Antibody Fv variants against the Enterobacterales toxin YafO

Target, YafO: MKALWNSDSYDKFLLPVFKVKPLWETSLLNDFISYKSSQFGTIPAIFGKDDVYTEPNSIVSSRLYHIHLMTGESDRKGKNKQNWTSNSALVYTKHIKADDVYSLLAIFPTNAHSFARNNVIMKELASYANKFHKNPNP

Starting Fv, numbered sequentially along each chain: VH: QITLKESGPTLVKPTQTLTLTCTFSGFSRPFFFIDASWIRQPPGKALEWLASILFKNFKAYNPSLKSRLTVTKDTSKNQVVLTMTNMDPVDTATYYCARELVPDFDYWGQGTLVTVSS VL: DIQMTQSPSSLSTSVGDRVTITCRASQDISGGLAWYQQKPGKAPKLLIYDVTSLESGVASRFSGSGSGTDFTFTISSLQPEDVATYFCQQQYDNPYTFGQGTKLEIK

All structures and binding outcomes described here are computational predictions, and none is an experimental measurement.

Round 1. Light-chain Q91T and Y92N are made together in CDR-L3. In the starting design, which is the first parent, Q91 has no stable contact with YafO and Y92 rests against target K123. The variant underperforms the parent in silico and is not kept. It has no reliably placed binding mode, so its contacts cannot be read. Loss of the tyrosine packing may contribute, but the effects of the two substitutions cannot be separated.

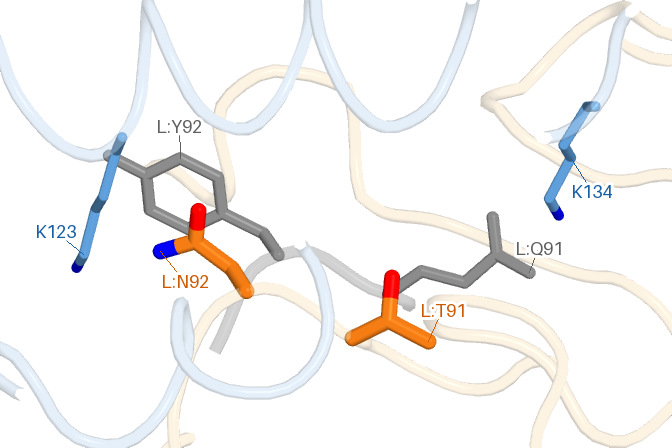
Light-chain Q91T and Y92N near target K123 and K134, with old side chains in gray, new ones in orange and target residues in blue. The close-ups each come from a single predicted structure, whose polar contacts are dashed; the text goes by what most predictions agree on, which may be fewer bonds.

Round 2. Heavy-chain L101F alters a CDR-H3 leucine that lies against target loop residues I96 and K97. The modelled interface improves greatly, and the variant becomes the parent. F101 keeps these contacts and also reaches target K134, while light-chain D93 loses a hydrogen bond to target S58. The larger ring probably spans the space between loop and helix better, covering the isoleucine and the aliphatic stems of the lysines.

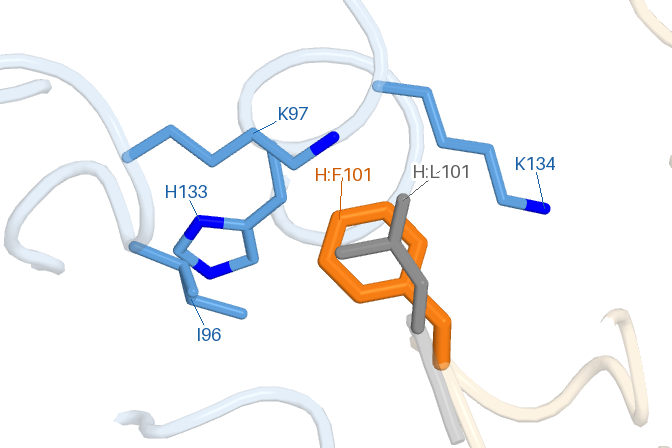
Heavy-chain L101F with target I96, K97, H133 and K134.

Round 3. Heavy-chain K56L replaces a CDR-H2 lysine that packs against target Y65. The variant scores below the parent and is dropped. Leucine only grazes Y65, heavy-chain F55 loses contact with target V52, and the backbone of light-chain Y92 no longer bonds to target S58. The long, flexible lysine may lie along the tyrosine ring in a way that a shorter, branched side chain cannot.

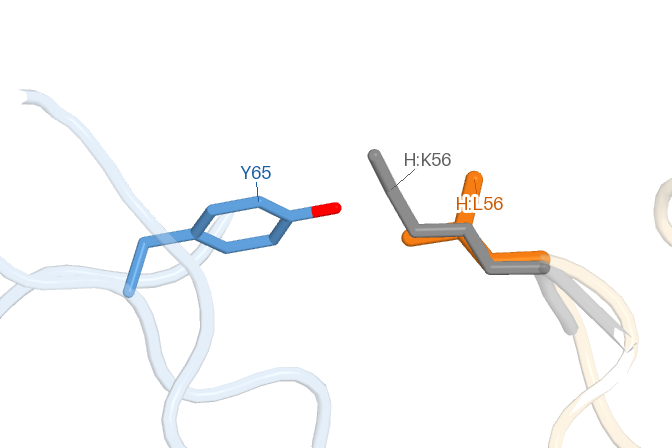
Heavy-chain K56L beside target Y65.

Round 4. Light-chain Y92K changes the tyrosine that leans on target K123 and, in this parent, hydrogen-bonds through its backbone to target S58 and K123. In silico it underperforms by a wide margin, so Y92 stays. The complex can no longer be modelled with confidence. Removal of the aromatic packing surface is a likely cause, perhaps compounded by a positive charge next to K123.

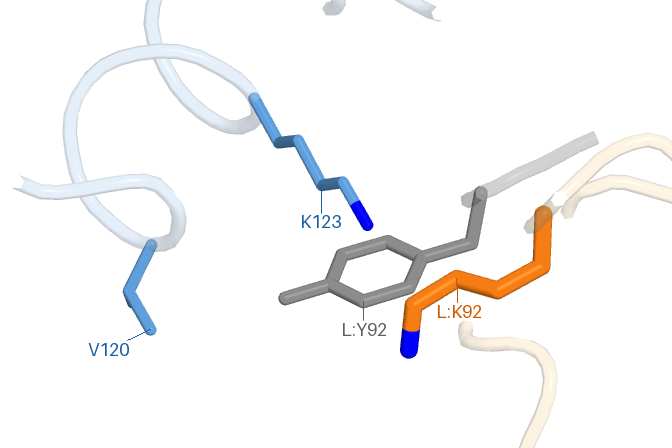
Light-chain Y92K with target V120 and K123.

Round 5. Heavy-chain F101D is combined with light-chain Y92V. The phenylalanine contacts target I96, K97 and K134, and the tyrosine engages target S58 and K123. The pair scores far below the parent and is discarded. No dependable bound arrangement emerges. Aspartate would be costly to bury where the phenyl ring sits, and valine has less reach than tyrosine, so either substitution could be responsible.

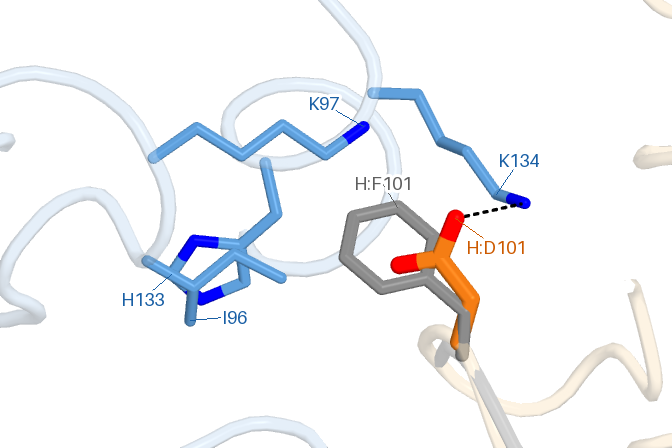
Heavy-chain F101D among target I96, K97, H133 and K134.

Round 6. Heavy-chain V102L accompanies light-chain Y92I. V102, in CDR-H3, sits against target helix residues N130, H133 and K134 and bonds to K134 through its backbone, while Y92 meets target S58 and K123. The modelled interface deteriorates sharply, and the parent stands. The placement of the Fv becomes uncertain. Leucine may crowd a site sized for valine, and isoleucine may be a poor stand-in for a flat ring, but neither substitution is tested alone.

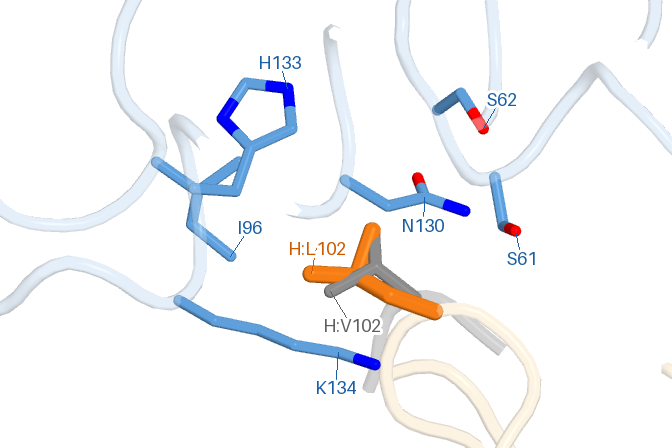
Heavy-chain V102L with target S61, S62, I96, N130, H133 and K134.

Round 7. The substitutions are heavy-chain F58H in CDR-H2 and light-chain D93P in CDR-L3. F58 covers target V52, T54 and V60, and D93 forms a salt bridge with target K123. This variant greatly underperforms the parent in silico and is set aside. Its orientation on YafO is unresolved. Histidine brings polarity to a largely nonpolar patch, whereas proline removes a charge and restricts the loop backbone; either or both could explain the decline.

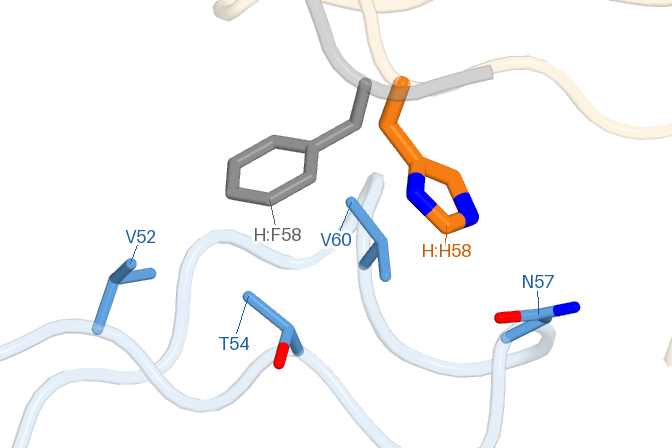
Heavy-chain F58H with target V52, T54, N57 and V60.

Round 8. Heavy-chain R29L exchanges a CDR-H1 arginine that hydrogen-bonds to the backbone of target K97 and pairs with target D99. The variant scores about level with the parent, and R29 is retained. Leucine rests on target I96 instead. The new nonpolar contact may offset the lost polar ones, or the position may contribute little either way.

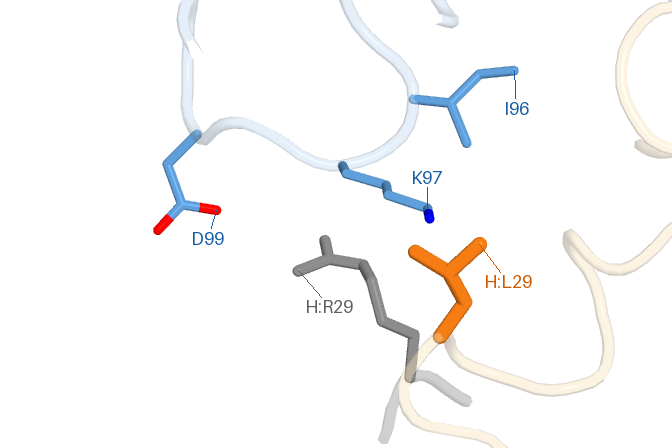
Heavy-chain R29L near target I96, K97 and D99.

Round 9. Heavy-chain V102D replaces the valine lying against target N130, H133 and K134. It scores far below the parent and is not carried forward. The prediction does not settle on a trustworthy complex. Aspartate is close to valine in size, which points to the cost of stripping water from a carboxylate at a site that seems to suit a compact, nonpolar side chain.

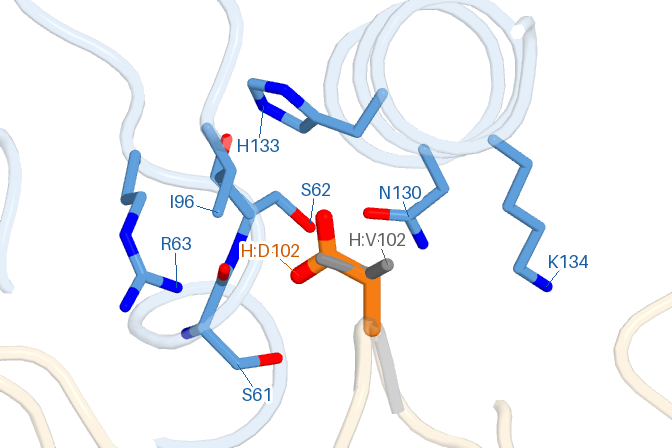
Heavy-chain V102D, laid onto the parent's pose, with target S61, S62, R63, I96, N130, H133 and K134.

Round 10. Heavy-chain F55L alters the CDR-H2 phenylalanine that contacts target V52, V60, R63 and Y65. The modelled interface deteriorates greatly, and F55 stays. Leucine holds on to R63 alone, and neighbouring heavy-chain K56 loses its packing against Y65. Hydrophobicity by itself appears insufficient, probably because a broad ring fills this patch better than an aliphatic side chain.

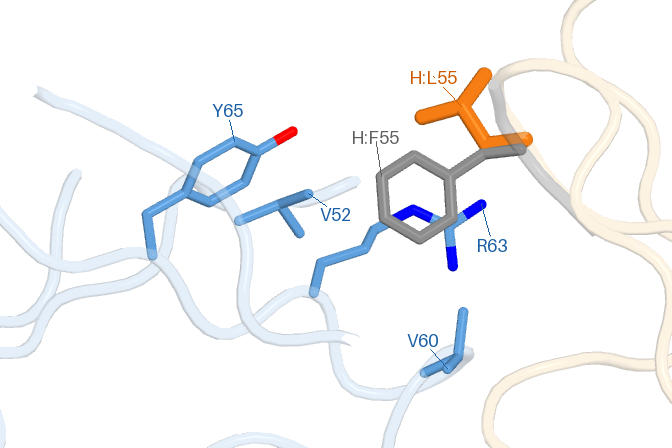
Heavy-chain F55L with target V52, V60, R63 and Y65.

Round 11. Light-chain N94D changes a CDR-L3 asparagine that touches target S58. Variant and parent perform about equally in silico, so the parent is kept. Aspartate preserves the contact and adds a hydrogen bond to the S58 backbone. That bond may do little more than replace one the side chain would otherwise make with water.

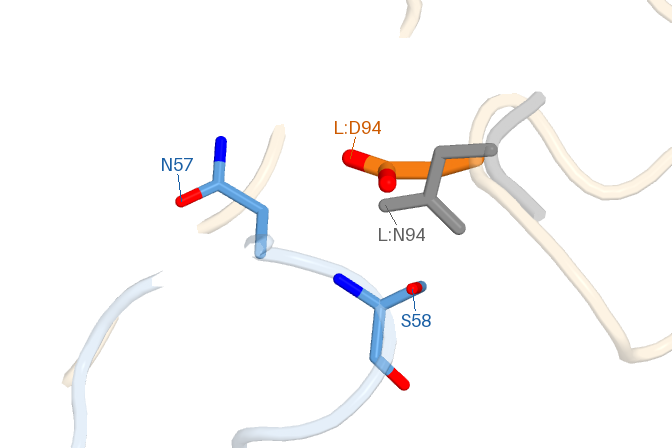
Light-chain N94D beside target N57 and S58.

Round 12. Light-chain D93K reverses the charge of the aspartate paired with target K123. The variant scores below the parent and is dropped. The new lysine makes only marginal contact with K123, and heavy-chain F55 and K56 lose their packing against target V52 and Y65, respectively. Exchanging attraction for repulsion plausibly shifts the Fv enough to disturb the other chain.

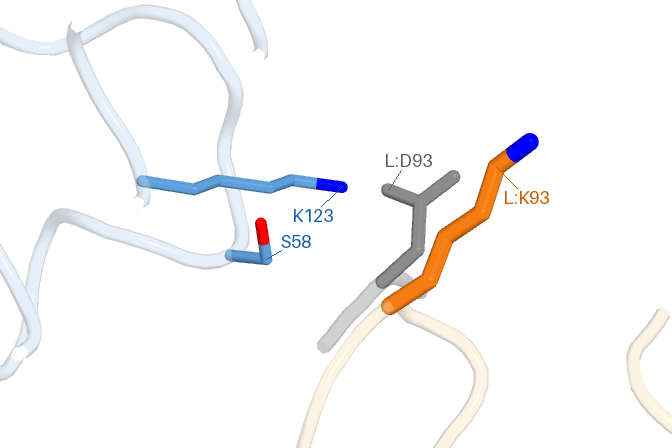
Light-chain D93K with target S58 and K123.

Round 13. Light-chain G32W places tryptophan at a CDR-L1 glycine that has no persistent contact with YafO. The variant outperforms the parent in silico and replaces it. W32 lies against target helix residues K123, A126 and S127. Light-chain Q91 gains a backbone hydrogen bond to K123, and light-chain Y96 now touches target S58. Meanwhile, target K134 loses its contacts with heavy-chain V102 and its salt bridge with light-chain D50. The helix surface newly covered by the indole, helped by the small side chains of A126 and S127, seems to outweigh these losses.

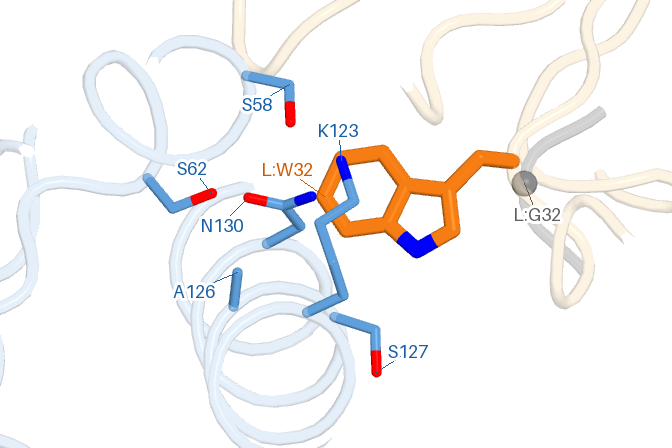
Light-chain G32W with target S58, S62, K123, A126, S127 and N130.

Round 14. Heavy-chain F32S and F33E replace adjacent CDR-H1 phenylalanines. F32 has no stable target contact, and F33 bonds to target R63 through its backbone. The pair scores above the parent, and both substitutions are carried forward. S32 likewise has no stable contact and E33 keeps the backbone bond, so the contacts do not explain the gain. Altered loop preferences or longer-range attraction between E33 and R63 are possibilities, but neither substitution can be credited alone.

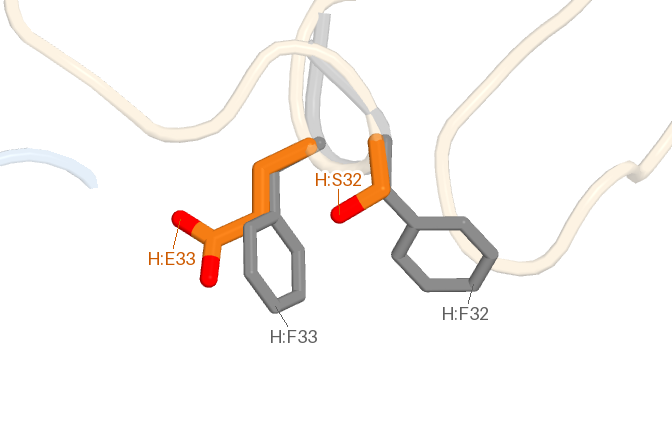
Heavy-chain F32S and F33E, with no target residue close enough to be drawn.

Round 15. Light-chain Y49K changes a framework tyrosine that rests against target K134. The modelled interface is about as favorable as before, and the parent remains. K49 makes no lasting contact, but K134 regains its bond to the heavy-chain V102 backbone and its salt bridge with light-chain D50. Light-chain Q91 and Y96 lose their contacts with target K123 and S58, respectively. These gains and losses appear roughly to cancel.

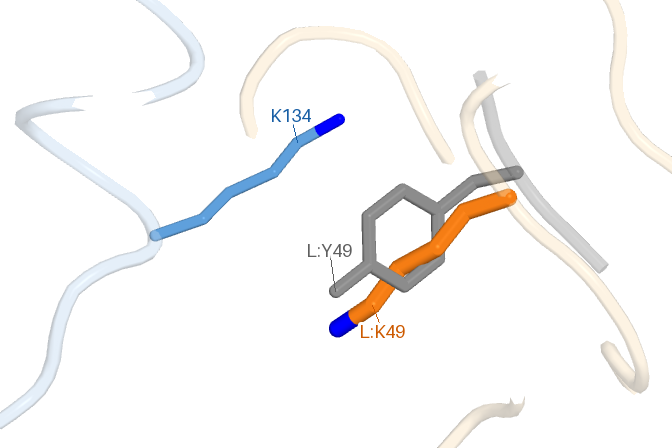
Light-chain Y49K beside target K134.

Round 16. Heavy-chain D35L and F55I are made together. D35, in CDR-H1, forms a salt bridge with target R63, and F55 covers target V52, V60 and R63. The variant scores far below the parent and is not adopted. L35 touches target S61 and R63, and I55 keeps the phenylalanine's partners while adding target Y65. Elsewhere in the heavy chain, K56 trades Y65 for a salt bridge with target D51, F58 trades V52 for target N57, and E100 gains packing against S61 as L54 loses it. Depriving R63 of its charged partner may be costly, as may losing the ring, as in round 10; the two effects are not separated.

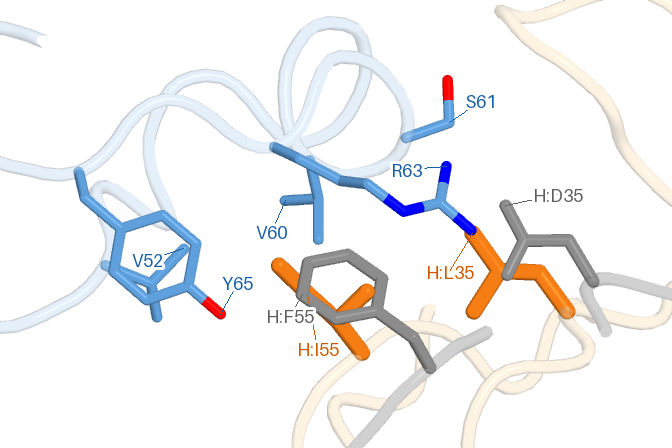
Heavy-chain D35L and F55I with target V52, V60, S61, R63 and Y65.

The best design in the series is the round 14 variant, which carries heavy-chain F32S, F33E and L101F with light-chain G32W. It scores far above the starting design, and its interface is predicted with confidence.

Final Fv: VH: QITLKESGPTLVKPTQTLTLTCTFSGFSRPFSEIDASWIRQPPGKALEWLASILFKNFKAYNPSLKSRLTVTKDTSKNQVVLTMTNMDPVDTATYYCAREFVPDFDYWGQGTLVTVSS VL: DIQMTQSPSSLSTSVGDRVTITCRASQDISGWLAWYQQKPGKAPKLLIYDVTSLESGVASRFSGSGSGTDFTFTISSLQPEDVATYFCQQQYDNPYTFGQGTKLEIK

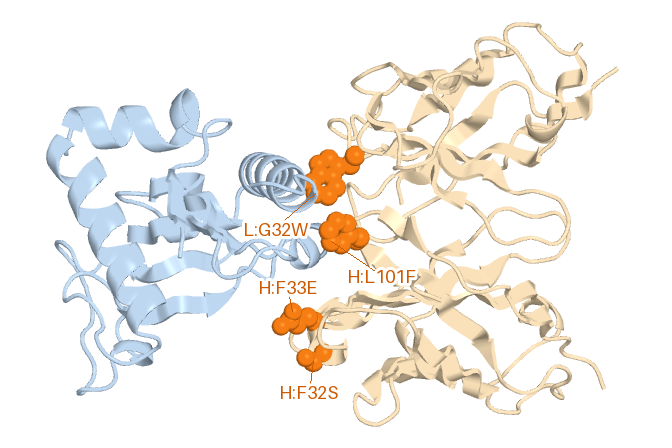
The whole final complex, with YafO in pale blue, the Fv in pale orange and side chains that differ from the start as orange spheres.

Against YafO, the predictions favor aromatic side chains over nonpolar patches and lysine stems. Heavy-chain F55 and F58 cover the surface around target V52 and V60, and heavy-chain F101 spans target I96, K97 and K134. Light-chain W32 and Y92 meet the helix around target K123. Single substitutions support the rings at all these positions except F58, which changes only as part of a pair. Compact, nonpolar heavy-chain V102 suits target N130 and H133, and the long heavy-chain K56 suits target Y65.

The favored design also sets acidic residues opposite basic ones. Heavy-chain D35 and D104 pair with target R63 and K134, although D35 is never changed alone and D104 is untested. Light-chain D93 is preferred to lysine near target K123, though its salt bridge is not among the final contacts. Heavy-chain S32 and E33 are favored jointly, while heavy-chain position 29 and light-chain positions 49 and 94 tolerate the substitutions tried. The predictions argue against trading the central rings for smaller aliphatic side chains, placing an acid at heavy-chain position 102, or adding positive charge beside target K123.